A tryptophan on a surface loop, offering a broad aromatic ring for a binder to lie against, is the most distinctive residue of this site on a pentapeptide repeat protein from Cyanophyceae. The starting design is a 63-residue minibinder with two helices. All structures and binding effects described here are computed, and none has been measured.

Target sequence: MDAEELLKRYAAGERDFSGVDFSGAKLSGVDLRDINLSGAKLSKVDLSWANLSGANLSRANASAWGDMSGANLTGANLTEAYLLYCDMLGVNLENANTRGARLGSLESAFVRNTINPDGVFIEGPMTIE

Starting design: DEAERFKRELRILREFHEIIKEDREEMREEAEELGVDEEEEERVQEEAQERYLELFRKFRKRQ

Computed backbone of the complex, before any changes:
């Protein structure tokens, strides 16, 4: 599914895109609040600066050249996501759950009431160096 | 406070992205043109990510 179709269906009120292949989609700066992308394939996706507040990204895979830098991930479910080589600079992880995830570098990220990959609760607030 | 610090970091990151957008895209294209196998592509991604982070740290330090 490409970005145009995703955005059309999202604007129509659809939220469940679990397991869908959005690899290579250009979605920089878009509003995708509360979207269900669980298990989605996001290789080479551009989600930089997107609003993903409340999104379900559990078991999603964006490791191959994915970009979520600057994204708002407040309240997002990132459990068991595979994001090792995904750009995550400057993400907002307030209230996010990353238990079991493999994350990229979190420099300049914001954490507050965040569950880290080991399942440890980080009260914060803290901006990561 | 930490929230205000985060807003400043986002401003810096956005400026950095405008400067390096073409360079980062070029690095990805060069890696794809090498026709590398899966393990080589992972190594190339890791090296590219390390260089990207190094450039960001230098840019941030000068702000």
């Amino acid at each position: 599914m490409d970005a145009e179709e995703l955005l059309k269906r999202y604007a129509a009120g659809e939220r469940d895109f679990s397991g869908v292949d959005f690899s290579g989609a250009k979605l920089s700066g878009v509003d995708l609040r509360d979207i269900n992308l669980s298990g989605a394939k996001l290789s080479k996706v551009d989600l930089s600066w997107a609003n993903l507040s409340g999104a379900n990204l559990s078991r999603a895979n964006a490791s191959a050249w994915g970009d979520m830098s600057g994204a708002n991930l407040t309240g997002a479910n990132l459990t068991e996501a595979y994001l090792l080589y995904c750009d995550m600079l400057g993400v907002n992880l307030e209230n996010a759950n990353t238990r079991g995830a493999r994350l990229g570098s979190l420099e300049s990220a914001f954490v507050r009431n965040t569950i880290n990959p080991d399942g440890v609760f980080i009260e914060g607030p803290m901006t990561i160096e | 406070d930490e929230a205000e610090r985060f807003k400043r970091e986002l401003r810096i990151l956005r400026e950095f992205h405008e400067i390096i957008k073409e360079d980062r895209e070029e690095m990805r294209e060069e890696a794809e043109e090498l026709g590398v196998d899966e393990e080589e592509e992972e190594r190339v991604q890791e090296e590219a990510q390390e260089r990207y982070l190094e450039l960001f740290r230098k840019f941030r330090k000068r702000q």

That tryptophan is the target's W65. The site also includes its aromatic W49 and Y85, acidic D67 and D87, and a patch running from L89 and G90 to F110. Edits are always in the binder. Each design is compared with the template, the best design so far, which is initially the starting sequence.

Design 1 makes F6N and R24P in helix 1. F6 rests on the target's G90, V91, N92, A109 and F110, while R24 forms salt bridges with its D67 and D87. The result is a large predicted loss, and the binder has no reliable placement. Asparagine offers little nonpolar surface, and proline removes a charge and disrupts helices, so either could be responsible.

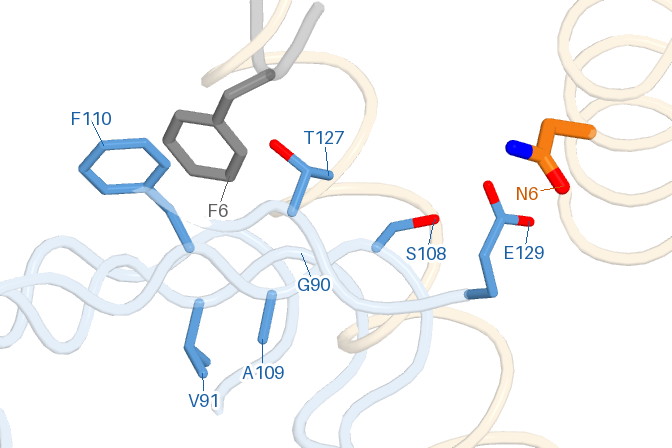
F6N overlaid on the template's pose near target G90, A109 and F110, with the old side chain gray, the new one orange and target residues blue. Here and below, any dashes link polar atoms that lie close in one sampled model; the description keeps to bonds found in a majority of the models.

Design 2 combines F6Y at the same patch with E32R, replacing a helix 1 glutamate paired with target K44. Predicted affinity is about unchanged. Y6 keeps the packing and hydrogen-bonds to the backbone of target G90 and N92, while R32 still touches K44 but cannot form the salt bridge. The effects may cancel, or both may be small.

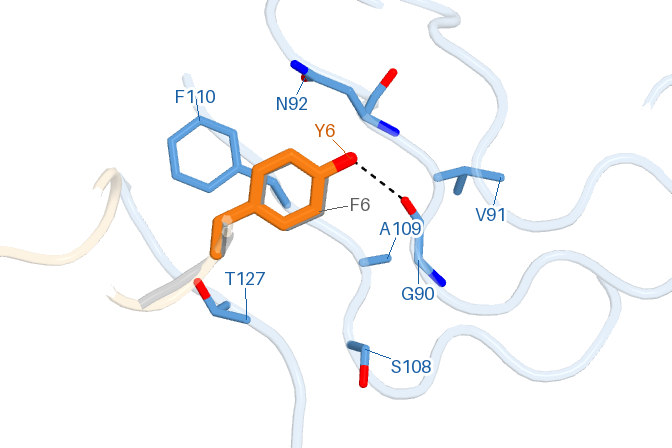
F6Y beside target G90, V91, N92 and F110.

Design 3 carries E9N, H17K, Q45I and Y52S. In helix 1, E9 and H17 hydrogen-bond to target S108 and W49, respectively. In helix 2, Q45 bonds to the backbone of target W65, and Y52 to D87. Predicted affinity falls sharply, and the model cannot settle on a pose. Polar contacts change all along the interface, so no single edit can be blamed.

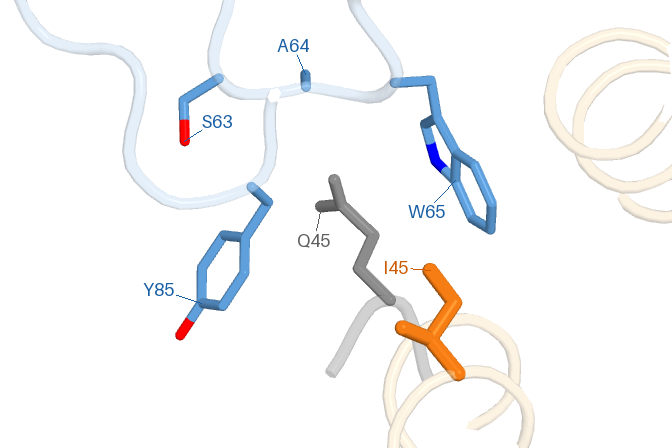
Q45I overlaid on the template's pose near target A64, W65 and Y85.

Design 4 brings E9I, R24W, R28L and F56Y. E9 bonds to target S108, R24 pairs with the aspartates, R28 grazes W65, and F56 in helix 2 lies against L89. The modelled interface deteriorates badly, leaving no dependable pose. Putting a bulky neutral ring where arginine met acidic groups is one plausible cause among several.

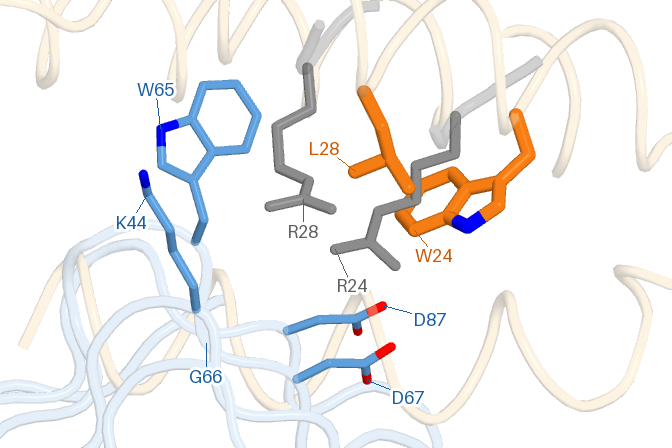
R24W and R28L overlaid on the template's pose near target W65, D67 and D87.

In design 5 the edits are E9D, L10F, R14K and R57H. E9 contacts target S108, L10 and R14 lean on W49, and R57 in helix 2 forms a salt bridge with E107. Predicted binding holds about level. D9 keeps the hydrogen bond, F10 and K14 stay against W49, and H57 hydrogen-bonds to E107. Binder H17 gains a bond to target D67 as Y52 loses its bond to D87. Similar chemistry seems to preserve similar roles.

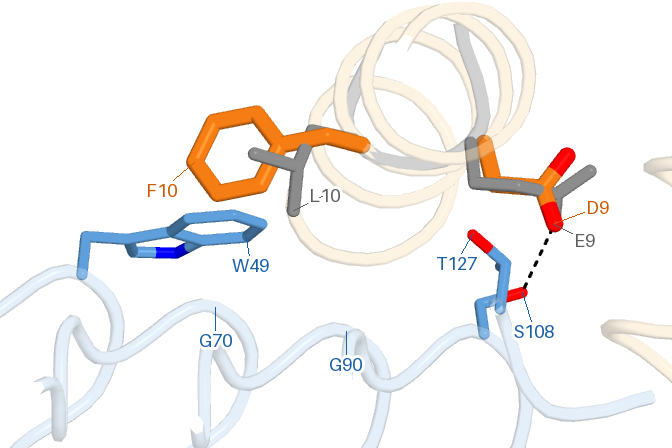
L10F and E9D beside target W49, G70, G90 and S108.

Design 6 pairs A31K, at a helix 1 alanine touching target W65, with R57Y, at the arginine bridging to E107. Together they are predicted to weaken binding. K31 still meets W65, but Y57 has no lasting contact with the target. Losing a partner for E107 is a likely reason, though the lysine may contribute.

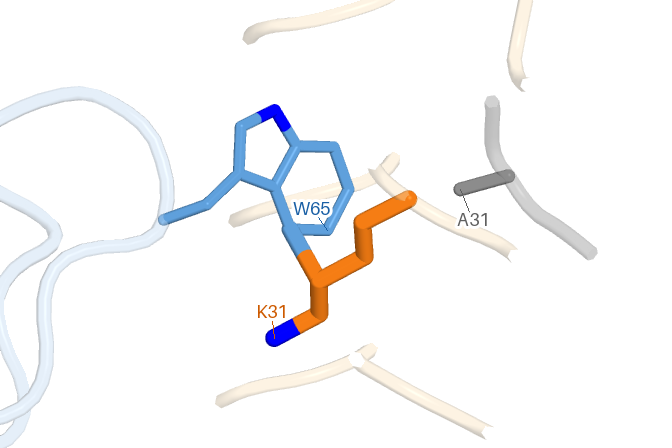
A31K beside target W65, with the template overlaid on the new pose.

Design 7 makes E42R and Q45K in helix 2, where E42 hydrogen-bonds to target Y85 and Q45 to the W65 backbone. This gives a predicted loss. R42 still touches Y85, and K45 lies across target A64, W65 and Y85, but both hydrogen bonds are gone. Long, positive side chains may suit this aromatic corner poorly.

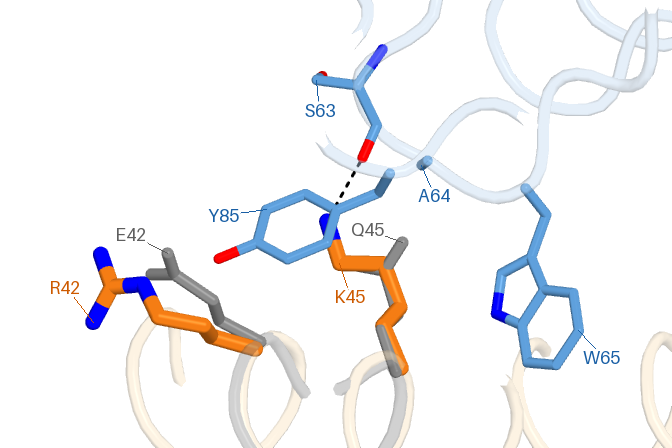
Q45K and E42R beside target A64, W65 and Y85.

Design 8 introduces E9L, R28K, V36L and Q45G. E9 and Q45 bond to target S108 and the W65 backbone, R28 brushes W65, and V36, in the connecting loop, has no regular target contact. Predicted affinity rises, and this becomes the template, with all four edits carried forward. L9 rests against S108, L36 still has no steady partner, and G45 only skims W65. K28 and the unedited M27 now lie against that ring, although some helix 1 contacts with target T127 and V91 disappear. Removing the side chain at 45 may let W65 nestle between the helices, but no edit is isolated. The hydrogen bonds from positions 9 and 45 are evidently dispensable here.

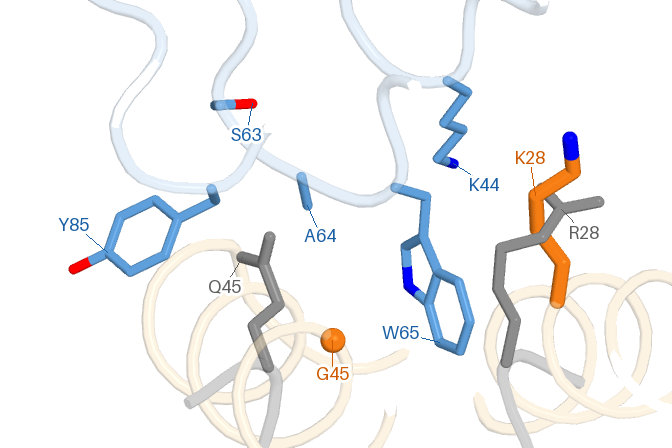
Q45G and R28K beside target K44, W65 and Y85.

Design 9 applies H17K and E42Q. In this template, H17 hydrogen-bonds to target W49 and S69, and E42 touches S63 and Y85. The modelled interface improves, and both edits pass into the new template. K17 keeps a bond to S69 and forms salt bridges with target D67 and D87, while Q42 stays against Y85. Binder R24 gives up D87 and engages the ring and backbone of W65. Lysine's reach and positive charge probably suit the aspartate pair better than a mostly neutral histidine, though E42Q may share the credit. H17K also appeared in design 3, so an edit's company matters.

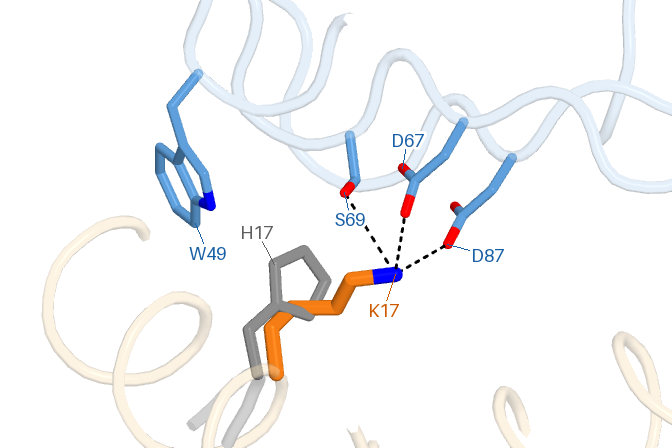
H17K beside target W49, D67, S69 and D87.

Design 10 changes helix 2 with E41S, E46Q, Q49Y and F56Y. E41 pairs with target K44 and touches W65, E46 meets Y85, Q49 hydrogen-bonds to D87, and F56 covers L89. A large predicted loss follows, with no trustworthy pose. Serine cannot keep the salt bridge, and tyrosine at 49 may crowd D87. F56Y recurs from design 4, but again among other edits.

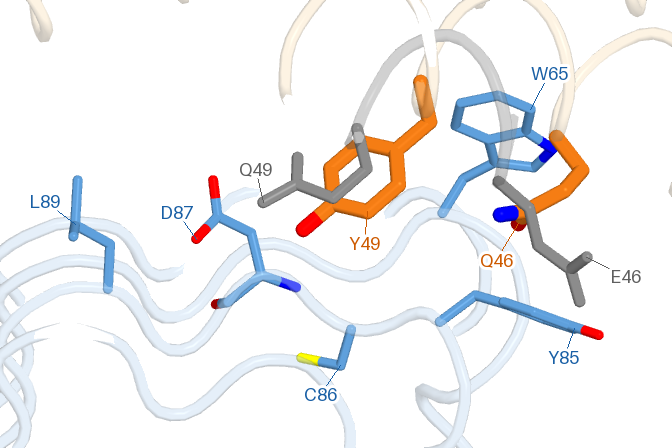
Q49Y and E46Q near target Y85, D87 and L89.

Design 11 uses K28M and Y52T. K28 lies on target W65, and Y52 no longer has a consistent target contact. There is little predicted change. M28 also lies on W65, and T52 makes only glancing contact with target D87 and L89. Position 28 appears to need a flexible carbon chain more than a charge.

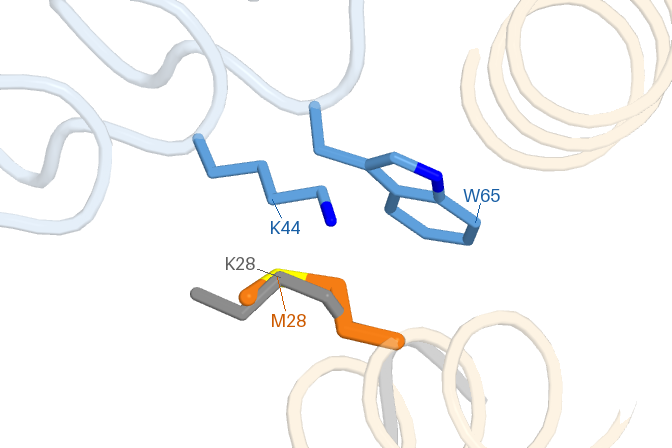
K28M beside target K44 and W65.

Design 12 alters helix 1 with E2A, L13S, K17R and R24K. E2 touches target P125, L13 lies against W49 and L89, K17 bridges the aspartates, and R24 holds W65, G66 and D67. These edits are predicted to weaken binding greatly, and the placement becomes uncertain. Serine removes hydrophobic bulk, and swapping lysine and arginine preserves charge while changing hydrogen-bond geometry. Either may matter, as may the edit at 2.

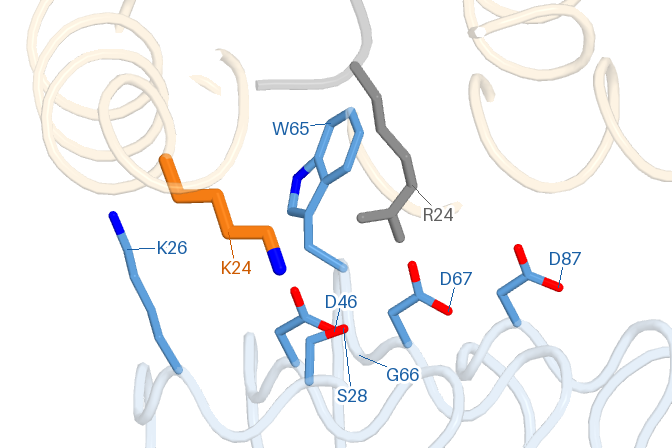
R24K overlaid on the template's pose near target W65, G66 and D67.

Design 13 combines R24K with Q42K, Q49R and L53K. R24 sits at the target's W65 loop, while Q42, Q49 and L53 contact its Y85, D87 and L89, respectively. Predicted affinity drops steeply, and no convincing pose emerges. K53 would put a charge against a hydrophobic leucine, and the added positive residues may repel K17.

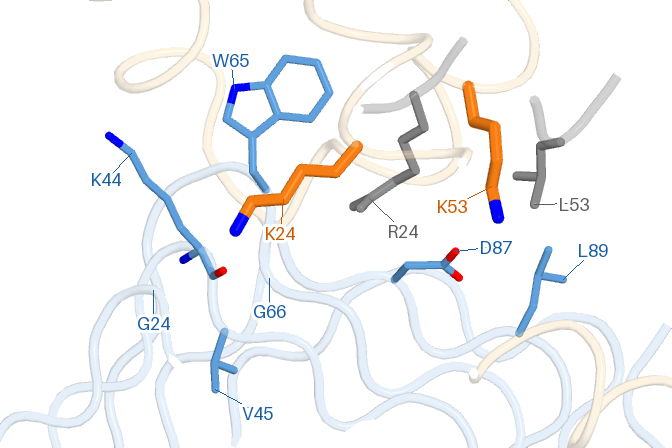
R24K and L53K overlaid on the template's pose near target W65, D87 and L89.

Design 14 has R24K, G45I, E46L and R57K. R24 and G45 flank target W65, E46 touches Y85, and R57 pairs with E107. The predicted loss is large, and the binder's position is unresolved. Every design that replaces R24 has fared badly, perhaps because arginine's flat, branched tip can hold backbone and carboxylate together. None changes it alone, however.

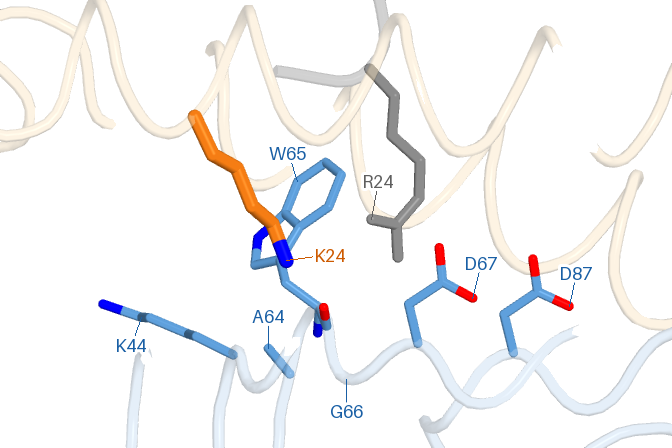
R24K overlaid on the template's pose near target W65, G66, D67 and D87.

Design 15 makes E2S and M27D in helix 1, whose original residues touch target P125 and W65, respectively. The modelled interface deteriorates severely, with no credible pose. Aspartate is a poor substitute for methionine against an aromatic ring, but the shortened side chain at 2 could also be responsible.

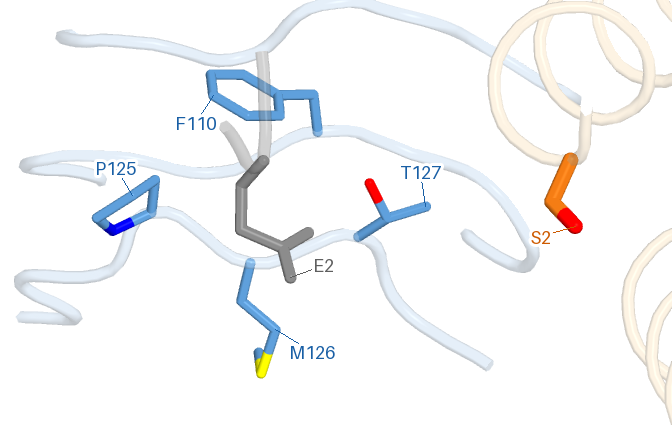
E2S overlaid on the template's pose near target P125, M126 and T127.

Design 16 pairs E2S with G45I, at the glutamate touching target P125 and the glycine beside W65. Predicted affinity falls far, and no pose can be trusted. Branched isoleucine may crowd W65, consistent with the losses whenever isoleucine or lysine occupies 45. Yet every replacement of E2 also accompanies a large predicted loss, which its modest contact does not readily explain.

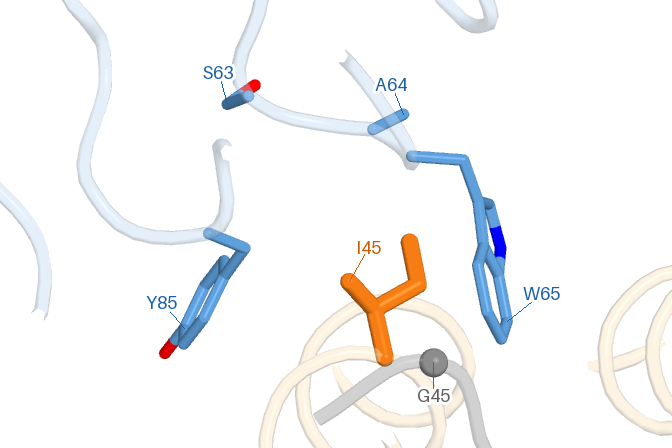
G45I near target S63, A64, W65 and Y85.

The best design overall is design 9, a predicted gain over the start with a confidently modelled interface. It carries E9L, H17K, R28K, V36L, E42Q and Q45G.

Final design: DEAERFKRLLRILREFKEIIKEDREEMKEEAEELGLDEEEEQRVGEEAQERYLELFRKFRKRQ

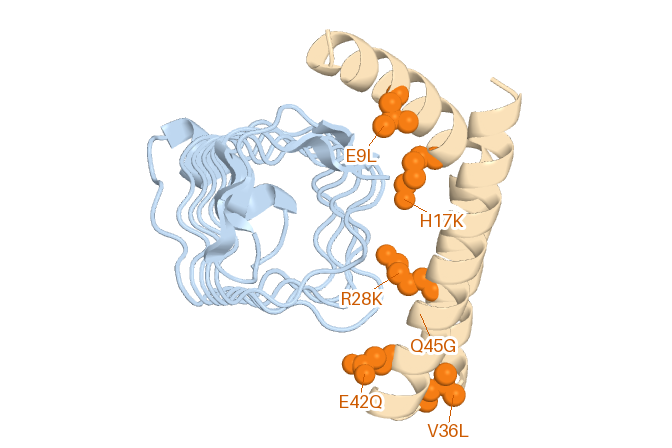
The final complex, with the target pale blue, the binder pale orange and side chains that differ from the start shown as orange spheres.

The predictions favor a binder that surrounds target W65 with flexible carbon chains at 27 and 28, small residues at 45 and 48, and arginine at 24. They favor lysine at 17 for target D67 and D87, glutamine at 49 for D87, and glutamate at 41 for K44. Position 57 appears to need a polar partner for target E107, with arginine or histidine serving. The nonpolar contacts call for an aromatic ring at binder position 6 and hydrophobic residues at 10, 13, 53 and 56, facing target W49, L89 and G90.

The predictions disfavor replacing binder R24, even with lysine, shortening E2, putting isoleucine or lysine at 45, and placing charged or small polar residues at the hydrophobic positions. Because each design changes several residues, these preferences are inferences from combinations of edits.